# Reading the interface of a minibinder against a YceH family protein

Let us begin with an arginine, a long, positively charged side chain on a loop of our target, a YceH family protein from Thiotrichales. It belonged to the site covered by a 63-residue minibinder. Nothing was measured at the bench: every structure and every effect on binding came from a model.

The target sequence: MDSLNSLEDSQKPPFSPEEIRILGCLMEKQLTTPNNYPLTMNSLMLACNQKTSREPLMNLAEGEVGHIVRGLIEFGWTVIQNSGRAQRVEHKASRQLKLNQQQQAILAVLMLRAPQTLNEIRTRTERMADFTEPEAVAETLQSLLQTEPPLAVRLPAGAGRREDRYYHRLGRESLETLMEGGSEQDASGSVPTTTADSSNSRLATLEQRLLELEQRVAELEALLQ

The starting binder: HNLTLKEKKKLLYKALYEYNVVLYYYYNELADMAKSKKKRKYYQDKVQETLEKQDIYYALYMQ

Structure prediction before any mutation:
Amino acid sequence: MDSLNSLEDSQKPPFSPEEIRILGCLMEKQLTTPNNYPLTMNSLMLACNQKTSREPLMNLAEGEVGHIVRGLIEFGWTVIQNSGRAQRVEHKASRQLKLNQQQQAILAVLMLRAPQTLNEIRTRTERMADFTEPEAVAETLQSLLQTEPPLAVRLPAGAGRREDRYYHRLGRESLETLMEGGSEQDASGSVPTTTADSSNSRLATLEQRLLELEQRVAELEALLQ
Amino acid sequence: HNLTLKEKKKLLYKALYEYNVVLYYYYNELADMAKSKKKRKYYQDKVQETLEKQDIYYALYMQ
Repeated sequence: MDSLNSLEDSQKPPFSPEEIRILGCLMEKQLTTPNNYPLTMNSLMLACNQKTSREPLMNLAEGEVGHIVRGLIEFGWTVIQNSGRAQRVEHKASRQLKLNQQQQAILAVLMLRAPQTLNEIRTRTERMADFTEPEAVAETLQSLLQTEPPLAVRLPAGAGRREDRYYHRLGRESLETLMEGGSEQDASGSVPTTTADSSNSRLATLEQRLLELEQRVAELEALLQ
Repeated sequence: HNLTLKEKKKLLYKALYEYNVVLYYYYNELADMAKSKKKRKYYQDKVQETLEKQDIYYALYMQ
């Protein structure tokens, strides 16, 4: 009887928003880019600070990330692997929470974003795990609602919302606060919650910065010749 | 004043690192926008390449 119900010995919930971001990024990248997982501290910082697939946006410094990672080690949620090249960070969240790969994918999506509809979860887990059957995402999500204690919660549809939304229960927010938070903003829009114009604007900004850096690199290469 | 060869190389590695940081965000955005599985895979592979190059240039910069 030491399975899911005996998490007290190795667990430190509830987590801060930054701890959730760090764990969520590790869980995501393990599934999406396994050939570059575990992540260096730098790569983890960059994943946390992504401007897409992240809500809220964060701007964590590498030192802040390192500090939080080391705190998570104390309770067995992360491990630092030492290699001759660099220290790399591995999560143990799925072991601690007894998650399969499909559950990890869904929980990571919920940890990295505002509350999500079922369709948004399905879309955003497509590149993370194999959900070949039509009901697999819904069934896996339901399993997370039914864990003890629950790892996810359903936020029922209400005024201003057409569909139920789902969120994780790993943070410090009470269920009461989560239920009330849905009235403040309609965050159920498809991700990105921005329009195509906003995504094109972000791309244009990134393209301009890439051009500037390409010019800088060319200048520096010329100085070395 | 004139930069040494070592100083010029550090500036280059820093610029290359920064370039791959921005490229990482650029390809993530494209992957999120991709409508086909083939395009999404292509952009995800590009993201992987930027992560590898970030590690390389960061190590060179820190030497």

That arginine was R127, part of a largely polar target surface that included K29, N42, Q50 and E62, along with the hydrophobic L46. The site also offered a helix striped with L203, L206, L210, L213, V217, L220 and L224. The binder's first helix lay along that stripe, and both its first and second helices reached the polar surface.

Each mutant was made from, and compared with, the best design so far, which I will call the reference.

## 1. Y19L/V21A

The predicted binding outcome for Y19L/V21A, set against the starting design, was a wash. On the binder's first helix, Y19 had rested against target L210, L213 and E214 and hydrogen-bonded to E214. Leucine gave up that bond and L210, while position 21 only grazed target L46 as either valine or alanine. The starting design remained the reference.

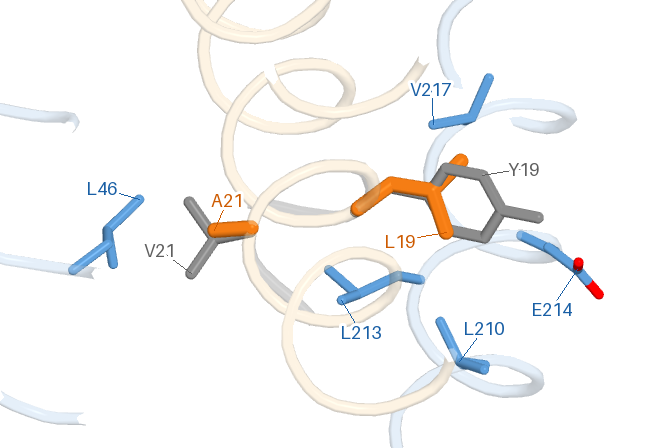
Y19L/V21A near target L46, L210, L213 and E214, with old side chains in gray, new ones in orange and target residues in blue. Throughout, dashed lines are the polar contacts of just the one model drawn; the text goes by what most predictions agree on, which may be fewer bonds.

## 2. Y25F/N28D

In the Y25F/N28D mutant, the binder's modelled hold on the target was stronger. Without its hydroxyl, binder position 25 lost a hydrogen bond to the backbone of target L46, along with its packing there. One turn along, N28 had only brushed the target, whereas D28 formed salt bridges with K29 and R127 and a hydrogen bond to Q50.

An acid between basic side chains was a plausible source of the gain, although the mutations were not separated. Both were carried forward.

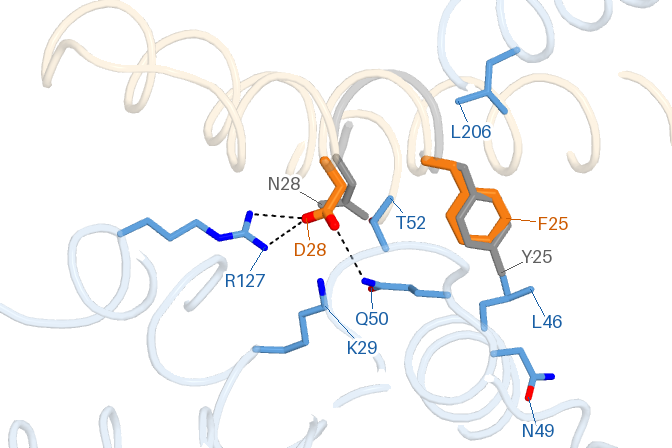
Y25F/N28D with target K29, L46, Q50, R127 and L206.

## 3. R40Y

The model said R40Y left binding about where it was. On the binder's second helix, R40 had lain against target E126 and R127, pairing its charge with E126. Tyrosine kept only the contact with R127, which suggested that the salt bridge was dispensable. The reference stood.

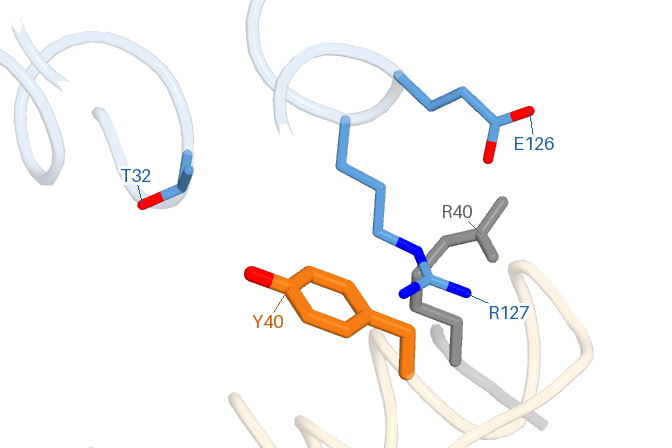
R40Y beside target T32, E126 and R127.

## 4. L23V

For L23V, the computed outcome relative to the reference was a loss. Binder L23 had packed against L210 in the target's stripe, and the shorter valine scarcely reached it. Some second-helix contacts with target T33 and S43 also disappeared. Reach probably mattered here, and valine's lower preference for helices may have added to the cost. Leucine stayed.

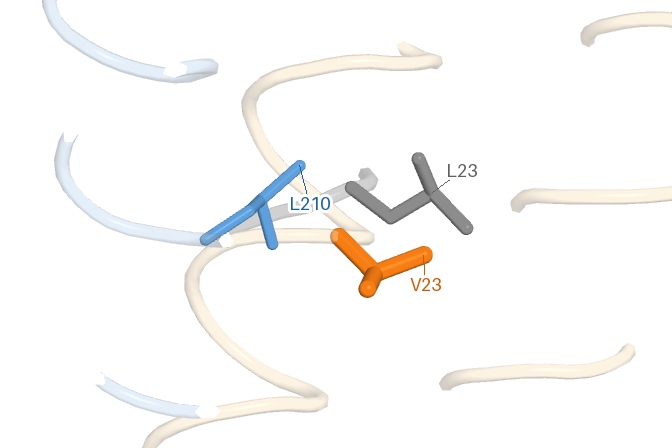
L23V next to target L210.

## 5. L5E/R40Y

With L5E/R40Y, the binder's expected grip was essentially unchanged. Position 5, early in the first helix, hardly met target L224 as either leucine or glutamate, so there was little to lose. Binder Y40 again kept target R127 and gave up E126. Neither mutation was retained.

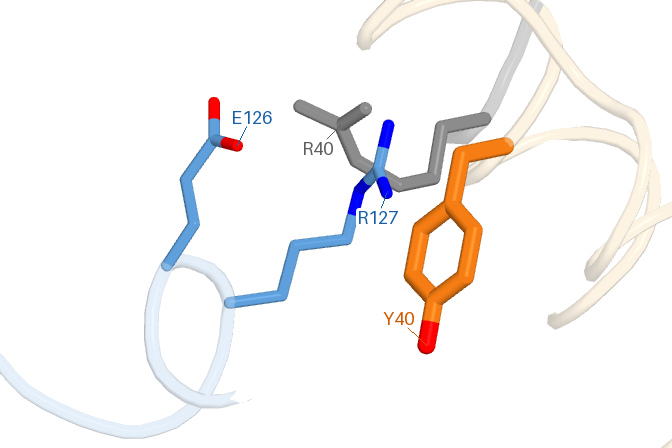
R40Y with target E126 and R127.

## 6. F25Y/Y58K

According to the model, F25Y/Y58K strengthened the interface. Restoring binder Y25 brought back its packing against target L46 and its hydrogen bond to that residue's backbone. On the second helix, Y58 had leaned on target N42 and hydrogen-bonded to E62. Lysine instead hydrogen-bonded to N42 and formed a salt bridge with E62.

The recovered hydroxyl, the new charge pair or both could have helped, even as salt bridges from binder D28 to target R127 and from binder R40 to target E126 dropped away. This mutant became the reference.

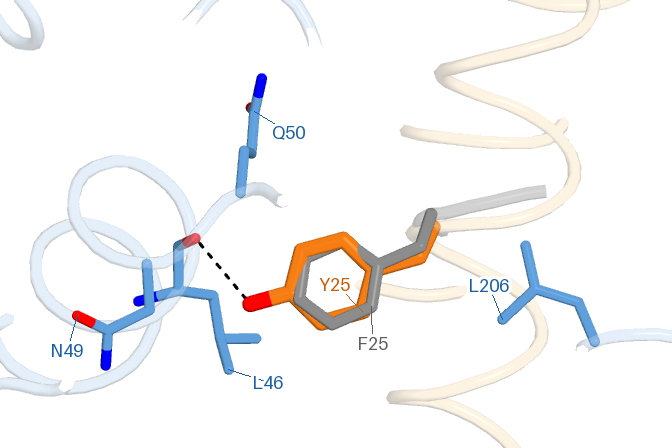
F25Y among target L46, N49, Q50 and L206.

## 7. L12A/E29R

Against that new reference, the predicted result of L12A/E29R was a large loss. Binder L12 had nestled among target V217, L220, E221 and L224. Alanine kept only L220 and L224, and nearby binder K8 and L11 lost packing too. Farther along the helix, E29R removed a salt bridge with target R202 and put a positive charge in its neighborhood. Either change could have done the damage, and both were discarded.

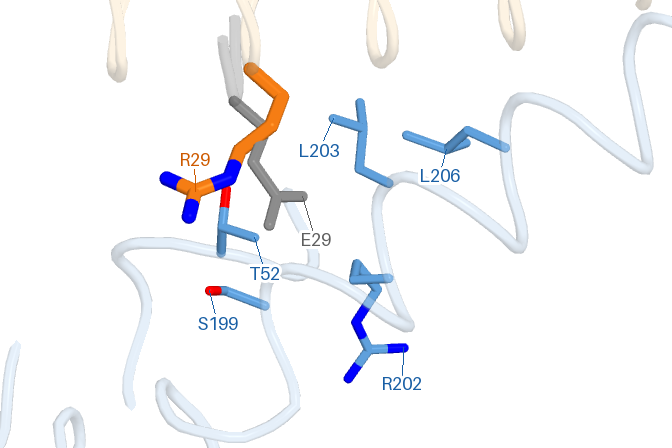
E29R near target S199, R202 and L203.

## 8. Y24W

In the Y24W mutant, the computed hold was weaker. Binder Y24 had touched target L46 while its hydroxyl bonded to Q50. Tryptophan touched both but made no such bond, and neighboring Y25 lost its bond to the target's L46 backbone. The bulkier ring seemed to disturb these polar contacts, and tyrosine was kept.

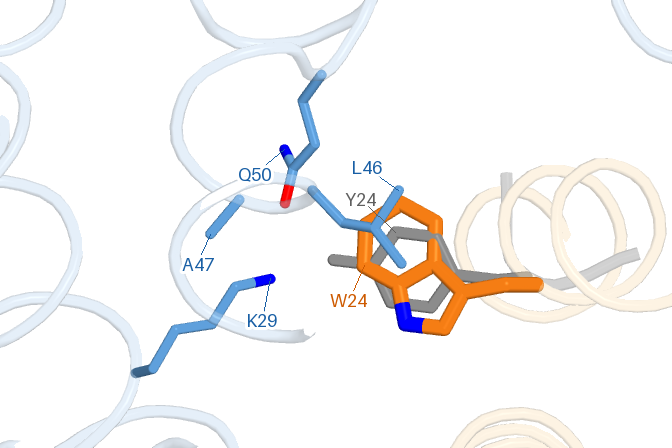
Y24W with target K29, L46, A47 and Q50.

## 9. D28N/K58W

The model rated D28N/K58W about level with the reference. The binder, however, shifted its pose. Position 28 traded target K29 and Q50 for N36 and S43, while position 58 left N42 and E62 to lie against E126 and R127 and bond to the backbone of T123. Because the arrangement differed, the tie said little about either mutation in the original pose. Neither was adopted.

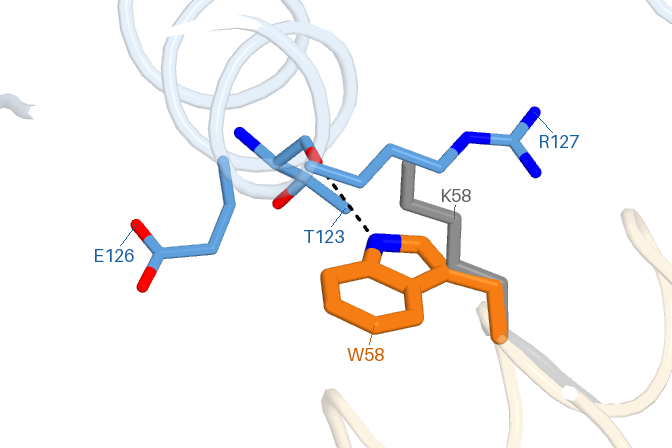
K58W near target T123, E126 and R127, with the old binder laid onto the new pose.

## 10. L5F

The predicted outcome for L5F was a draw. Phenylalanine reached target L224, which binder L5 had only skimmed. Extra contact at this end of the stripe apparently bought little, and the reference stayed as it was.

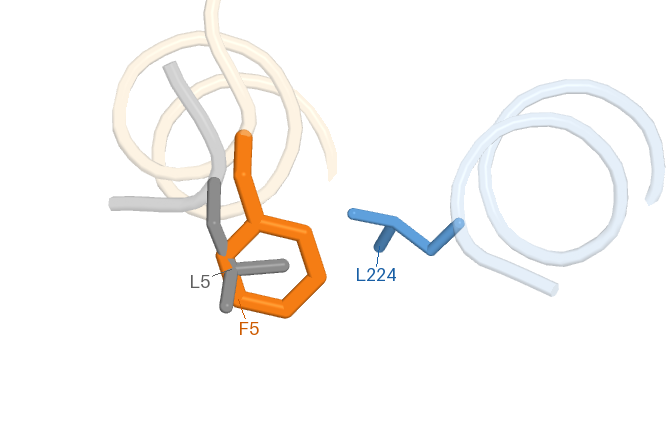
L5F beside target L224.

## 11. Y26Q/Q54F

With Y26Q/Q54F, the modelled hold was much the same. Binder Y26 had covered target L203, L206, E207 and L210 and hydrogen-bonded to E207, whereas glutamine retained only L206. On the second helix, F54 exchanged a hydrogen bond to target N42 for packing against S43 and L46. A loss at one position may have offset a gain at the other, but the pair alone could not establish that. It was set aside.

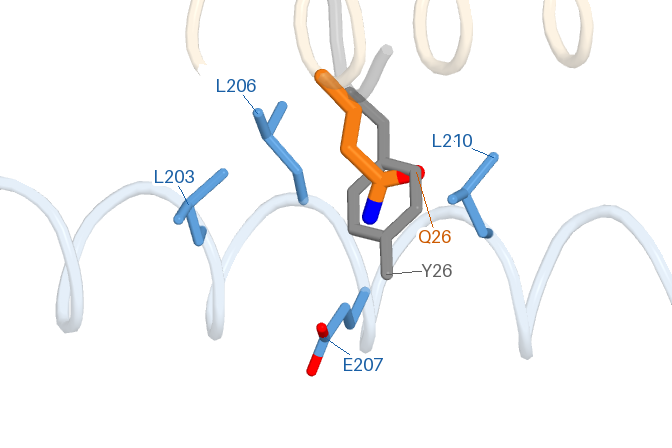
Y26Q facing target L203, L206, E207 and L210.

## 12. E18N/V22I

The model said E18N/V22I neither strengthened nor weakened the interface appreciably. Binder position 18 lost a salt bridge with target R209 but stayed against L213. Isoleucine at 22 met the same target residues as valine: L206, R209, L210 and L213. The preserved hydrophobic packing probably explained the tolerance, and the reference did not change.

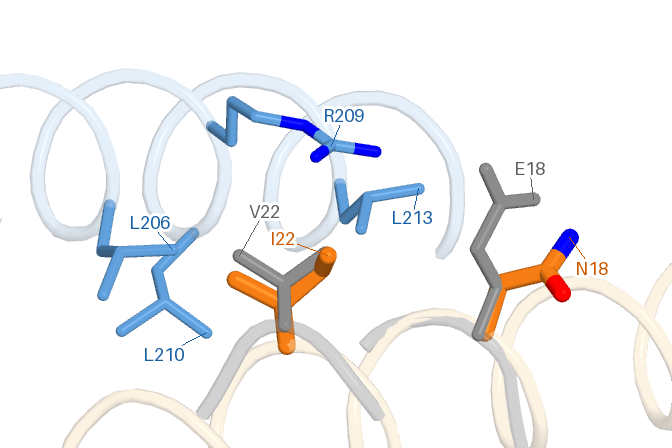
E18N/V22I along target L206, R209, L210 and L213.

## 13. Q54M

For Q54M, the computed binding outcome was a gain. Binder position 54 gave up its hydrogen bond to target N42, and methionine settled against S43 and L46. Elsewhere, binder D28 and D32 both picked up salt bridges with target R127.

This mutation came alone, so the credit was its own. A flexible, nonpolar side chain likely suited L46 better than an amide did, though the adjustments around R127 may have contributed. M54 joined the reference.

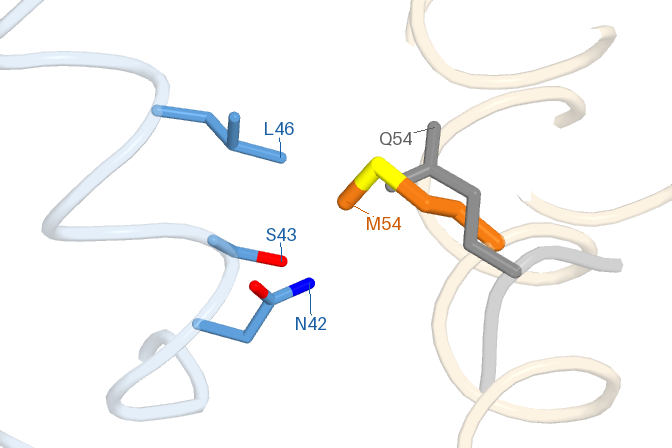
Q54M with target N42, S43 and L46.

## 14. Y26R

In the Y26R mutant, the binder's predicted grip loosened. Arginine made a salt bridge with target E207 and still touched L206, but lost L203 and L210. Charge pairing seemed a poor substitute for a ring spread across leucines. Glutamine had shed that packing too without a net penalty, but it was uncharged and had F54 for company. Y26 remained.

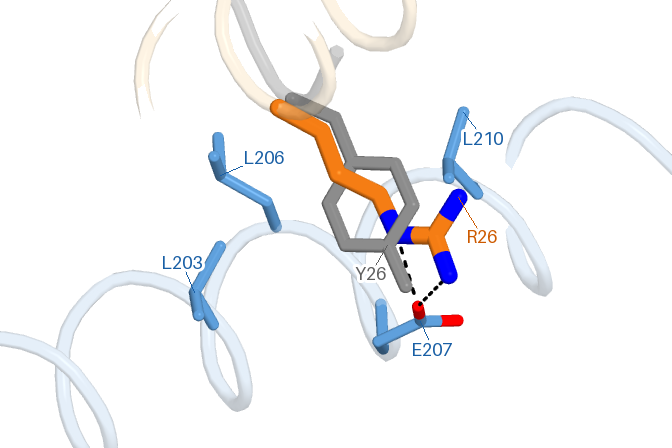
Y26R beside target L203, L206, E207 and L210.

## 15. L12I/V22H

By the model's account, L12I/V22H weakened the interface. Isoleucine at binder position 12 no longer reached target V217, and binder K9 lost touch with target L224. Histidine at 22 kept valine's neighbors but placed a polar ring among leucines and beside target R209. Altered shape at 12 or polarity at 22 could each have been responsible. Neither went forward.

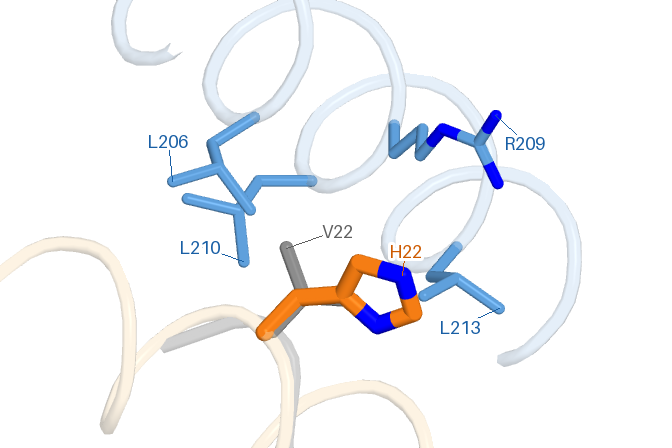
V22H amid target L206, R209, L210 and L213.

## 16. Q44D

Compared with the reference, Q44D was predicted to be a wash. On the second helix, binder Q44 had touched target T32 and R127 and bonded to the R127 backbone. Aspartate replaced all that with a salt bridge to the same arginine, apparently an even trade. Glutamine stayed.

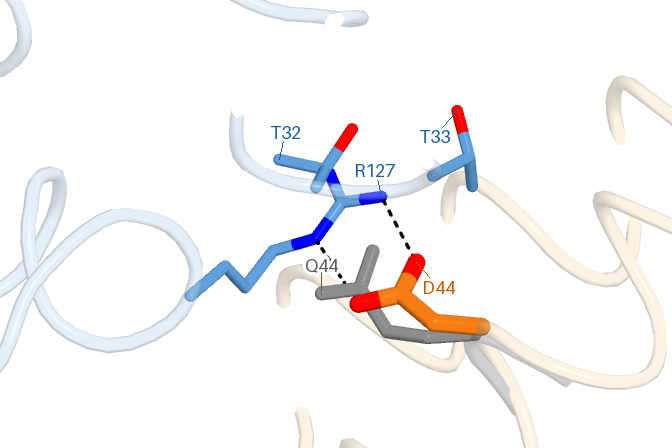
Q44D near target T32, T33 and R127.

## 17. L16M

With L16M, the expected hold was about the same. Methionine lay against target V217 as leucine had, one nonpolar side chain standing in for another. The salt bridge from binder D32 to target R127 disappeared at no evident cost, and the reference was retained.

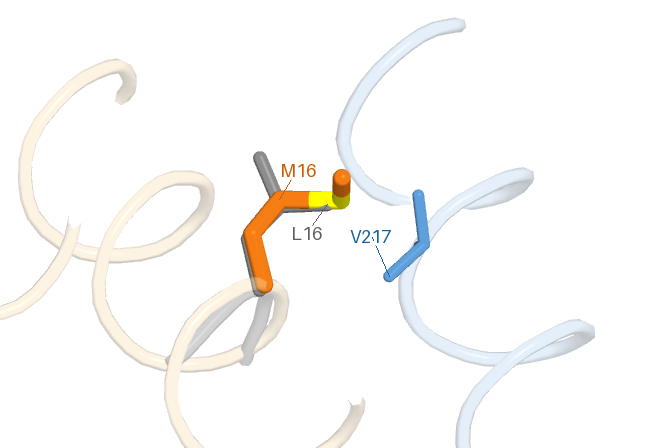
L16M next to target V217.

## 18. D32K

The model said D32K weakened the interface severely. Binder D32, late in the first helix, had paired with target R127. With the charge reversed, the binder moved to another pose, where K32 bonded to the backbone of target E173 and sat close to the like-charged R169. Binder Y17 lost target N42, and binder E18 lost target L213.

Since the salt bridge had vanished harmlessly with L16M, repulsion from R127 was a likelier cause than the missing bridge alone. The mutation was rejected.

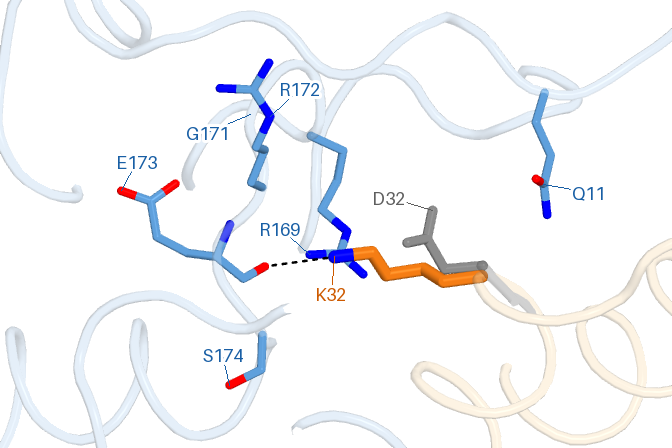
D32K near target R169, R172 and E173, with the old binder laid onto the new pose.

## What this target wanted

The best design overall was mutant 13, which carried N28D/Q54M/Y58K, position 25 having returned to tyrosine. It was predicted to bind far better than the start, and its interface was modelled with confidence.

Its sequence: HNLTLKEKKKLLYKALYEYNVVLYYYYDELADMAKSKKKRKYYQDKVQETLEKMDIYKALYMQ

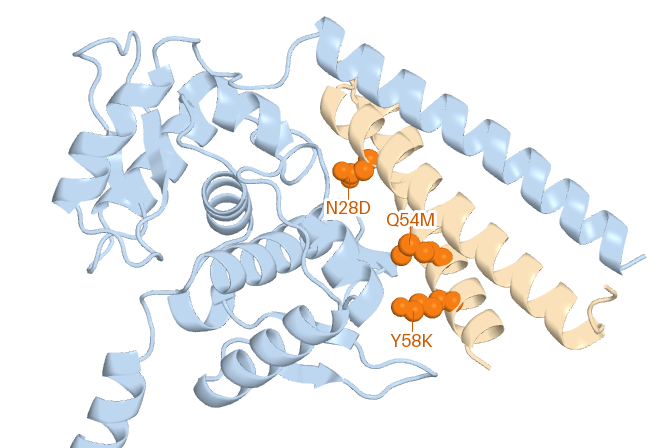
The whole final complex, with the target in pale blue, the binder in pale orange and the side chains of N28D/Q54M/Y58K as orange spheres.

So what should we take away? Along the target's leucine stripe, the predictions favored nonpolar side chains with enough reach: leucine over valine at binder position 23, and tyrosine over arginine at 26. Binder L12, a valine or isoleucine at 22, and E29 opposite target R202 also looked worth keeping, though that evidence came from paired mutations.

On the polar surface, the predictions favored complementary charges, with binder D28 and D32 near target K29 and R127, and binder K58 near target E62. Here too, D28 and K58 were never tested alone. Around target L46, they favored methionine at binder position 54 and tyrosine at 24, whose hydroxyl reached target Q50. Binder positions 5, 16, 40 and 44 tolerated the replacements tried without improving.

The changes to avoid, by these predictions, were thinning the packing in the middle of the stripe, putting tryptophan at binder position 24 and, above all, placing a positive charge at 32, opposite the arginine with which we began.